# A minibinder against glutathione S-transferase epsilon

Target, glutathione S-transferase epsilon from Pterygota (possibly one domain of it): MAPTLYMIRYSQPVRATLMTIRAIDLDVELKEVNLIEKKQLSSDYTKLNPQHTVPTLVEEDGFTLWDSHAIMAYLVEKYGKDDSLYPKDLRKRAIINQRLHFENGILFPYTMAIIRPIIYEGEKTVPRDKADKVREAYSFLEKFLEGKNWVAGDAVSVADFSIISSITTMDVVVPVDTKTCPNVASWIKRMEKLPYYDENKKGLDQIRQIIEEKLK

Starting binder, 92 residues: SALTEEEFMNQMLLAIRSGNAEAFLDLHDRSVPLMMLIRRAGGDAGSLSSFLESASEDQFDEFKSGMADHFRERGASEEDVDALLRLLERMR

The two are predicted to dock like this:
Amino acid sequence: MAPTLYMIRYSQPVRATLMTIRAIDLDVELKEVNLIEKKQLSSDYTKLNPQHTVPTLVEEDGFTLWDSHAIMAYLVEKYGKDDSLYPKDLRKRAIINQRLHFENGILFPYTMAIIRPIIYEGEKTVPRDKADKVREAYSFLEKFLEGKNWVAGDAVSVADFSIISSITTMDVVVPVDTKTCPNVASWIKRMEKLPYYDENKKGLDQIRQIIEEKLK
Amino acid sequence: SALTEEEFMNQMLLAIRSGNAEAFLDLHDRSVPLMMLIRRAGGDAGSLSSFLESASEDQFDEFKSGMADHFRERGASEEDVDALLRLLERMR
């Protein structure tokens, strides 16, 4: 029996989770939760997930889990054919966790601080201080990728899936400069070649379209 | 600091009319729709000055067309559009 994922495709953490699901070849029932219509605030959904966030994973026996990083780790460990996306090796896992915290603590909040005013408040500019924070975050990622193909080391991991969802969304509004961040630019192209990258691309195209409509 | 759409346009037109390249570059880079015009023209730069430095002639022509259209749609006069295009040419 397939687990259920409550989701909306344009959500960054959902795109990361969907790439993980595809990468481990897992069959999952997808149920949309329309965030623009505030469906995540319904009493039925808040009983399921009191933080009213997507994604939310629900397994057949009623086990419920939210936060994309928790879901991704759980799915790789339970359903993965091997541990390559979230290795059991202590130091490899420690670095992956460090990169996931970078996404949660820096990338995702910085993205929301720019995107939410555009979507909900009619903003069409990015204040200089917010753009500077984003550019600094790009510079950190540039350094993480020095001499490496993937954000956490020599192999692709759930950290790449999480960070690519944030970076490609931030790029819509504060473009990555390929001259100052060539490693980030090369890594994005490398991610785009992965067979399951389409799960990021579909949602990215949707959020880009929403942003473009708000900017008219 | 966040500018209203009217305040932003007024500051842009002031920079254009005065030929103030420094002010124009700063305002441009804070505008999401104007930065998107770089990408539509095929640029991969994170700032207007970086794009102007690296753009091919075709990319620059496409960008100029997009900029002119953007300002016309927002009520800029043809005199202001001409000044805009002259400023862009000068900065390149």
């Amino acid at each position: 029996m397939a687990p259920t994922l409550y989701m909306i495709r344009y959500s960054q953490p959902v795109r990361a989770t969907l790439m993980t699901i595809r990468a481990i070849d897992l069959d999952v029932e997808l149920k949309e939760v329309n965030l623009i219509e505030k469906k995540q605030l319904s009493s039925d959904y808040t009983k399921l997930n009191p933080q009213h966030t997507v994604p939310t994973l629900v397994e057949e026996d009623g086990f419920t889990l939210w936060d994309s990083h928790a879901i991704m780790a759980y799915l790789v460990e339970k359903y993965g054919k091997d541990d390559s996306l979230y290795p059991k090796d202590l130091r490899k896992r420690a670095i992956i966790n460090q990169r996931l915290h970078f996404e949660n603590g820096i990338l995702f909040p910085y993205t929301m601080a720019i995107i939410r005013p555009i979507i909900y408040e009619g903003e069409k500019t990015v204040p200089r201080d917010k753009a500077d924070k984003v550019r600094e975050a790009y510079s950190f990622l540039e350094k993480f990728l020095e001499g490496k193909n993937w954000v956490a080391g020599d192999a692709v991991s759930v950290a790449d899936f999480s960070i690519i969802s944030s970076i490609t969304t931030m790029d819509v509004v504060v473009p990555v400069d390929t001259k100052t961040c060539p490693n980030v630019a090369s890594w994005i192209k490398r991610m785009e070649k992965l067979p399951y990258y389409d799960e990021n691309k579909k949602g990215l195209d949707q959020i880009r379209q929403i942003i473009e409509e708000k900017l008219k | 600091s966040a500018l209203t759409e009217e305040e932003f346009m007024n500051q842009m037109l002031l920079a254009i009319r005065s030929g103030n390249a420094e002010a124009f570059l700063d305002l441009h880079d804070r505008s999401v729709p104007l930065m998107m015009l770089i990408r539509r023209a095929g640029g991969d730069a994170g700032s207007l000055s970086s794009f102007l430095e690296s753009a091919s002639e075709d990319q620059f022509d496409e960008f100029k067309s997009g900029m002119a259209d953007h300002f016309r749609e927002r009520g800029a006069s043809e005199e202001d559009v001409d000044a805009l295009l002259r400023l862009l040419e000068r900065m390149r």

The site on the target includes a loop from E123 to P127, followed by R128, and another from P175 to K179. Nearby helices contribute nonpolar V172, V173 and L215 and acidic D171 and E212.

All structures and outcomes here come from computer models, and none has been measured. Each mutant is made from the baseline, the best design so far, and compared with it. Mutations are carried forward only when a mutant becomes the new baseline.

## The rim of the interface

Problem: Binder loop residue D44 rests against target T178 and hydrogen-bonds to it, including backbone to backbone. What does D44Y do?

Solution: The mutant is predicted to bind more weakly. Y44 only grazes target V176, D177 and T178, although binder R40 gains a salt bridge with target E212. The bulky ring probably keeps the loop from lying close enough to hydrogen-bond.

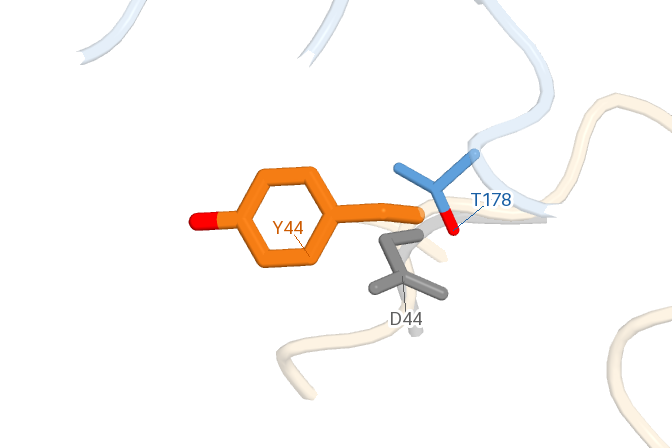
D44Y beside target T178, with the old side chain gray, the new one orange and target residues blue. Here and below, any dashes link polar atoms that lie close in one sampled model; the text goes by what most predictions agree on, which may be fewer bonds.

Problem: P33, in binder helix 3, packs against target K124 and L215. How does P33R fare?

Solution: Affinity is expected to fall. R33 scarcely reaches target L215 and K216, and target K124 loses its contacts with binder E5 and its backbone hydrogen bond with binder V32. A long cation may sit poorly between lysines, and proline's rigidity may be missed.

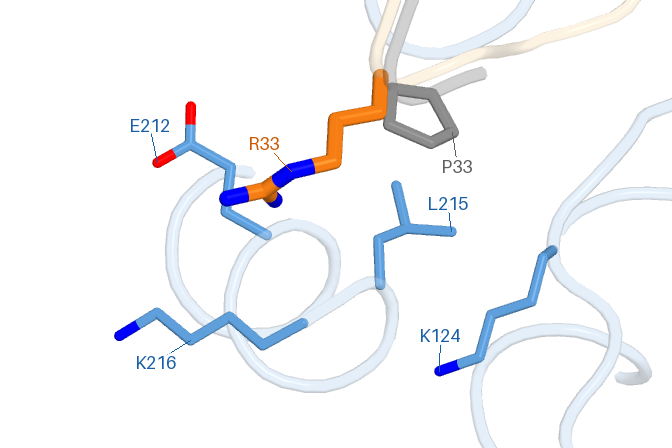
P33R with target K124, E212, L215 and K216.

Problem: D26, in binder helix 2, forms a salt bridge with target R128. What follows from D26Q?

Solution: This mutation is predicted to diminish binding. Neutral Q26 makes only glancing contact with R128, suggesting that the charge pair matters.

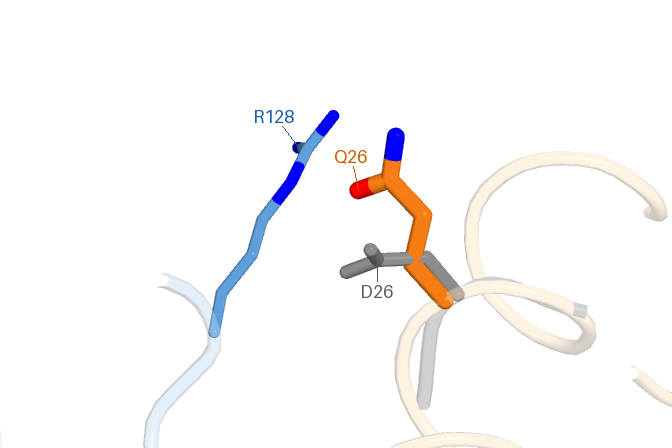
D26Q beside target R128.

Problem: E5, in binder helix 1, packs against target K124 and forms a salt bridge with it, while binder P33 touches target K124 and L215. What happens with E5F and P33Q together?

Solution: The pair is expected to reduce affinity sharply, and the model finds no reliable placement for the binder. Losing both a charge partner for K124 and a rigid proline could be responsible, but the effects cannot be separated.

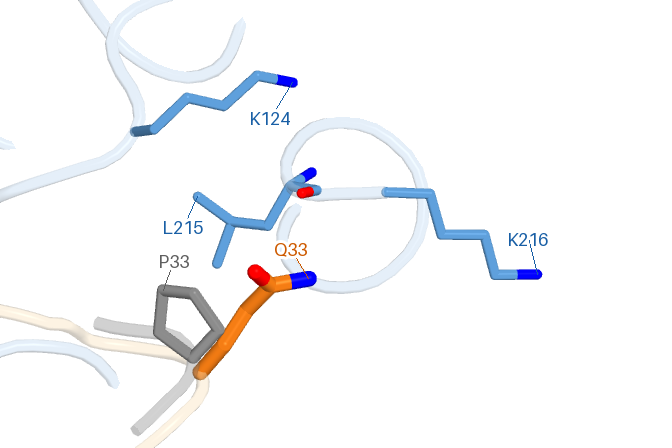
P33Q with target K124, L215 and K216.

## The junction of helices 2 and 3

Problem: Binder R30, in helix 2, makes a backbone hydrogen bond with target V126 and lies near the like charge of target R128. Binder S31, in the next loop, brushes target K124 and T125. What do R30H and S31T do together?

Solution: Predicted binding is much weaker, and the binder's position becomes uncertain. A ring and a branched side chain might crowd this junction, though neither can be blamed individually.

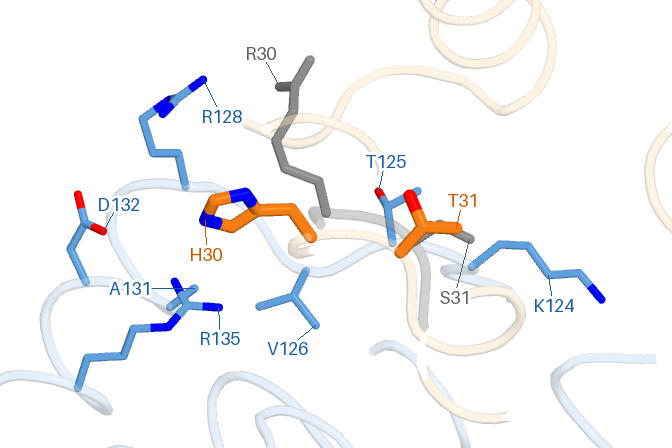
R30H and S31T with target K124, T125, V126, R128, A131, D132 and R135.

Problem: Binder R30 still pairs its backbone with target V126, close to target R128. How does R30Q fare?

Solution: The mutant is predicted to bind more tightly and becomes the baseline. Q30 keeps the backbone bond, and its neutral side chain probably relieves repulsion from R128. Given the preceding mutant, removing arginine is no guarantee by itself.

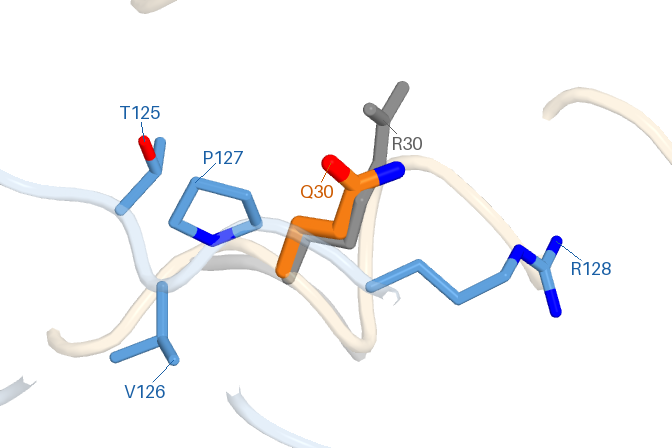
R30Q with target T125, V126, P127 and R128.

Problem: V32, in binder helix 3, packs against target K124, T125, V173 and L215 and makes a backbone hydrogen bond with K124. What is the effect of V32W?

Solution: A large loss of affinity is predicted, with no dependable model of the complex. Tryptophan is probably too big for this enclosed spot.

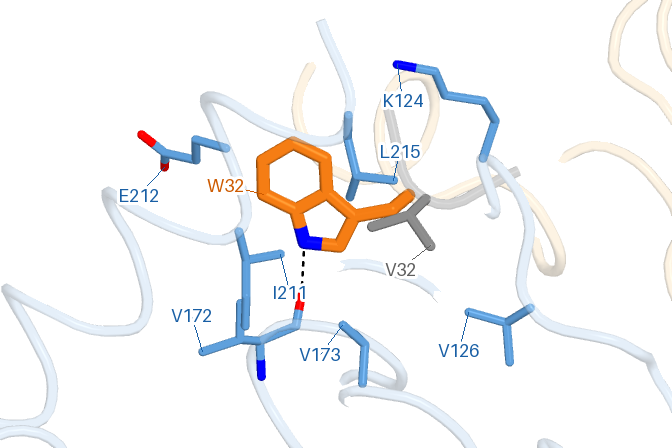
V32W among target K124, V126, V172, V173, I211, E212 and L215.

## Helix 3 and its surroundings

Problem: M35, in binder helix 3, lies against target P175. What does M35L do?

Solution: It is predicted to diminish binding greatly. L35 still touches P175, but binder V32 stops packing on target K124 and T125, and binder P33 leaves K124. With valine at position 32, branched leucine may shift how the helix sits.

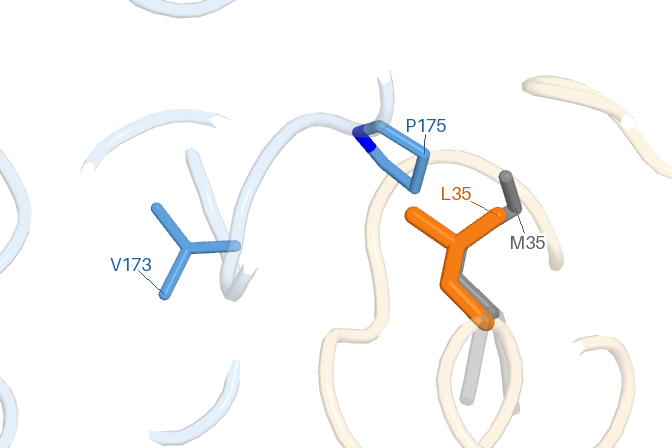
M35L beside target V173 and P175.

Problem: Binder A2, in the N-terminal loop, grazes target E123, and M36, in binder helix 3, packs against target E212 and L215. How do A2E and M36L fare together?

Solution: The mutant is expected to bind more weakly. E2 presses against the like charge of E123, L36 only skims target V172, E212 and L215, and binder R74 approaches positive target K124. Repulsion, leucine's shorter reach or both could explain the loss.

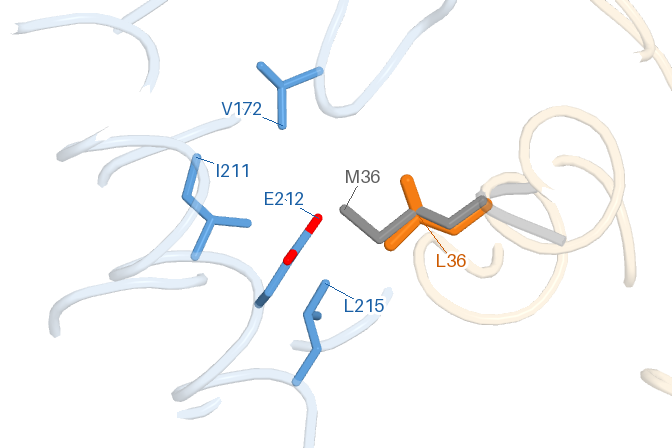
M36L with target V172, I211, E212 and L215.

Problem: Binder V32 touches target K124, T125, V173 and L215, with a backbone bond to K124, and binder M35 touches target P175. What happens when V32P and M35L are combined?

Solution: Together they are expected to enhance affinity, and both enter the baseline. P32, which has no backbone NH, gives up the K124 bond and packs against target T125, V126, V173 and L215. L35 stays on P175.

Elsewhere, binder A2 reaches target P127, binder L3 makes a backbone hydrogen bond to target T125, and binder M36 trades target L215 for V172. Target K124 loses its salt bridge with binder E5 and its packing with binder P33. Since M35L alone fares badly, proline probably seats the helix in a way that accommodates leucine.

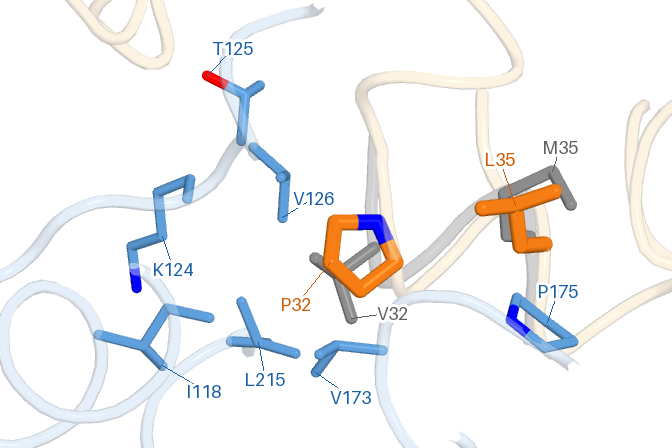
V32P and M35L with target I118, K124, T125, V126, V173, P175 and L215.

Problem: Binder P33 now packs only against target L215. What does P33F do?

Solution: The prediction is weaker binding. F33 also packs against L215, so the contacts do not explain the loss. Proline's constraint near the start of the helix may be what every replacement lacks.

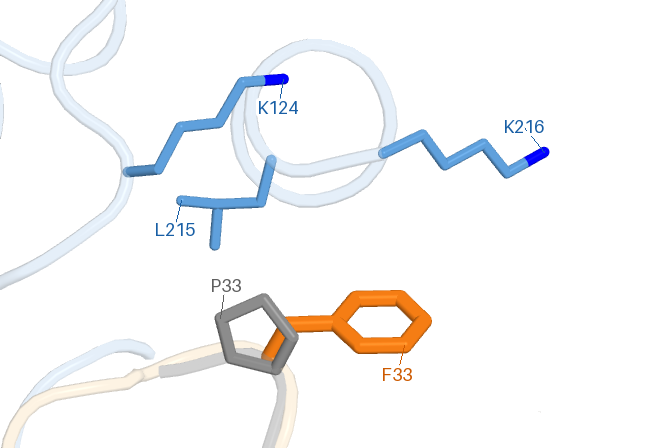
P33F with target K124, L215 and K216.

Problem: R39, in binder helix 3, forms a salt bridge with target D171 and a hydrogen bond to the backbone of target V176. How does R39Y fare?

Solution: Affinity is expected to drop steeply, and the binder cannot be placed with confidence. Tyrosine lacks the charge to pair with D171, which probably removes an anchor.

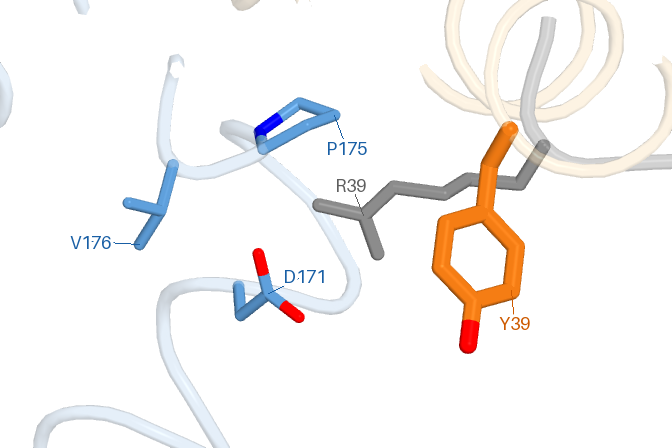
R39Y with target D171, P175 and V176.

Problem: Binder Q30 bonds through its backbone to target V126, and binder L35 packs against target P175. What follows from restoring the original residues with Q30R and L35M?

Solution: This mutant is predicted to bind far more weakly. Both contacts persist, but R30 presses against the like charge of target R128. Binder A2, E5 and M36 lose their packing with target P127, K124 and V172, respectively. Renewed repulsion is plausible, though methionine may contribute; either way, P32 alone does not preserve the gain.

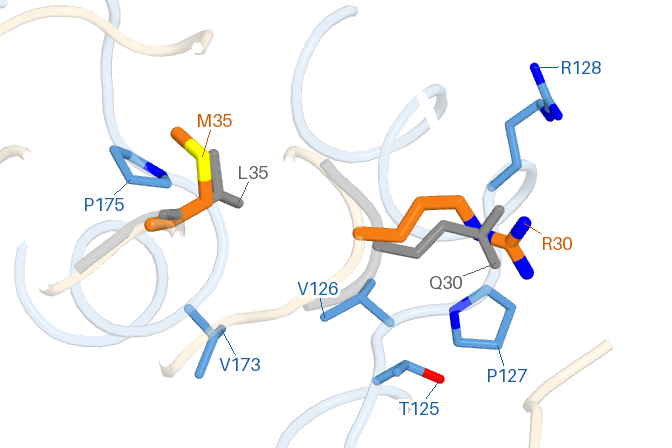
Q30R and L35M with target T125, V126, P127, R128, V173 and P175.

## The flanks of the site

Problem: Binder D26 still forms its salt bridge with target R128. What is the effect of D26Y?

Solution: The mutation is expected to reduce affinity. Y26 packs against R128, and binder L3 loses its hydrogen bond to target T125. Like glutamine, tyrosine seems unable to make up for the missing charge.

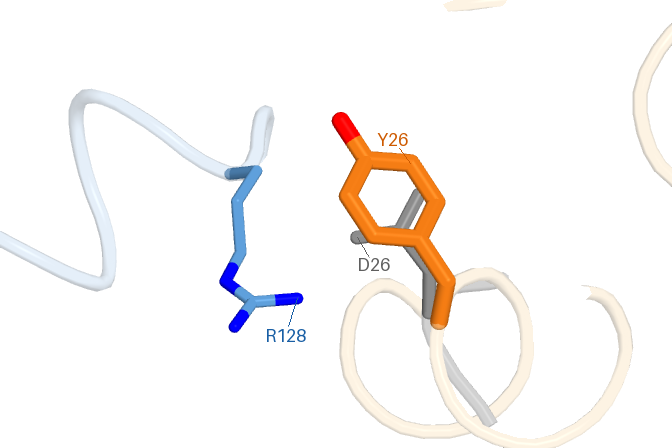
D26Y beside target R128.

Problem: Binder loop residue G46 makes a backbone hydrogen bond to target D177. What does G46A do?

Solution: Much weaker binding is predicted. A46 packs against target P175 and D177 but loses that bond. The hydrogen bonds from binder R39 to target V176 and from binder S50 to D177 also disappear. Even a methyl group appears to wedge the loops apart.

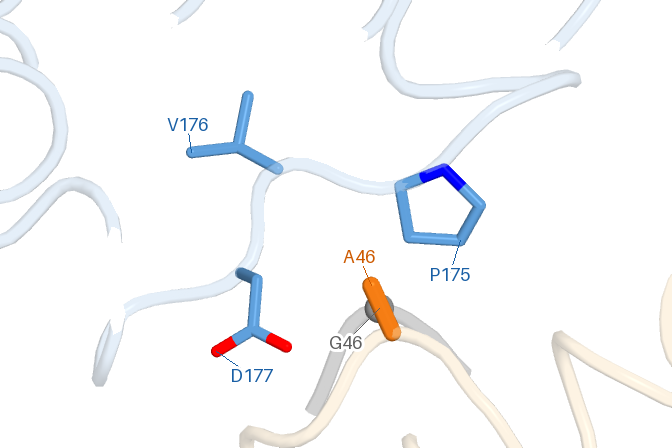
G46A with target P175, V176 and D177.

Problem: S47, in the same binder loop, lightly touches target D177. How does S47T fare?

Solution: It is predicted to boost binding and joins the baseline. T47 merely brushes target R135 and D177, while binder E5 stops packing against target K124. These contacts do not explain the gain, though threonine might stiffen the loop.

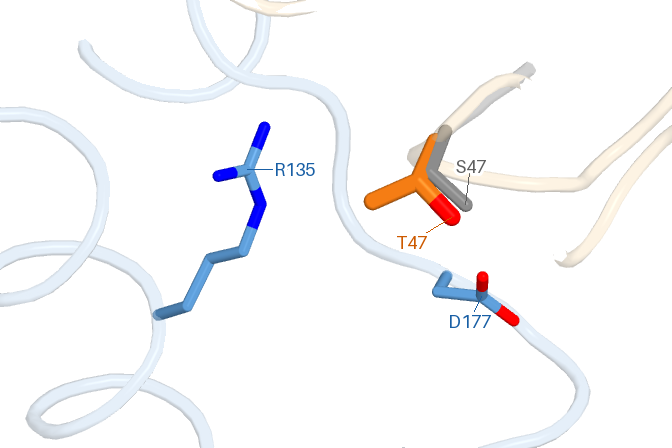
S47T with target R135 and D177.

Problem: D29, in binder helix 2, grazes target R135. What follows from D29E?

Solution: The mutant is expected to bind much more weakly. E29 gains a salt bridge with target R128, and binder E5 and M36 regain target K124 and L215, respectively. However, binder D44 exchanges its backbone hydrogen bonds with target T178 for a different hydrogen bond to that residue. The new charge pair may pull the binder out of alignment.

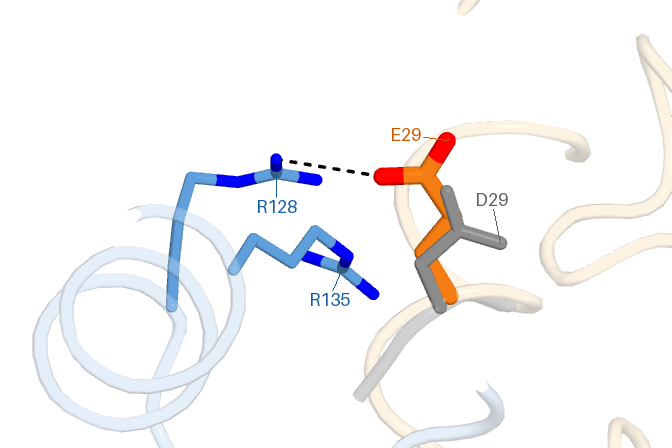
D29E with target R128 and R135.

Problem: F8, in binder helix 1, packs against target T125, while S49, in binder helix 4, has no lasting target contact. What do F8L and S49E do together?

Solution: Predicted affinity is essentially unchanged, so the baseline stays. L8 still packs against T125, E49 remains clear of the target, and binder E5 regains target K124. Both positions seem tolerant, unless their effects cancel.

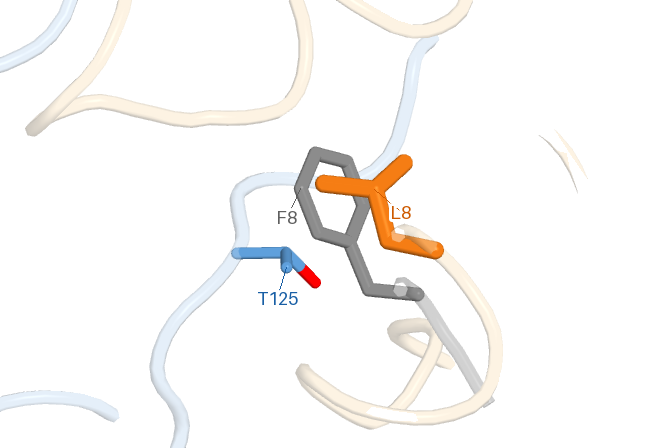
F8L beside target T125.

## The whole interface

The best design carries R30Q, V32P, M35L and S47T. It is predicted to bind far more tightly than the starting binder, with a confidently modelled interface.

Final binder: SALTEEEFMNQMLLAIRSGNAEAFLDLHDQSPPLLMLIRRAGGDAGTLSSFLESASEDQFDEFKSGMADHFRERGASEEDVDALLRLLERMR

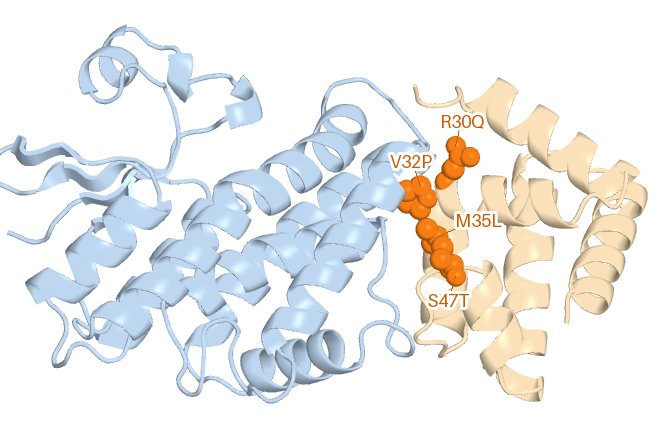
The final complex, with the target pale blue, the binder pale orange and the side chains that differ from the start as orange spheres.

The predictions favor a compact nonpolar core on binder helix 3. Prolines at 32 and 33 meet the target surface around V173 and L215, L35 covers target P175, and M36 reaches target V172 and E212. Leucine at 35 is favored only alongside proline at 32, and large rings at 32 or 33 are disfavored.

Around this core, the predictions favor aspartate at binder position 26 for target R128, arginine at 39 for target D171, and neutral glutamine at 30, whose backbone pairs with target V126. Along the target loop bearing D177 and T178, they favor the close hydrogen bonding of binder D44, G46 and S50, with threonine at 47. They argue against bulk at 44, even a methyl group at 46, a positive charge beside target R128, and a longer acid at 29, whose added salt bridge comes with lost backbone bonds.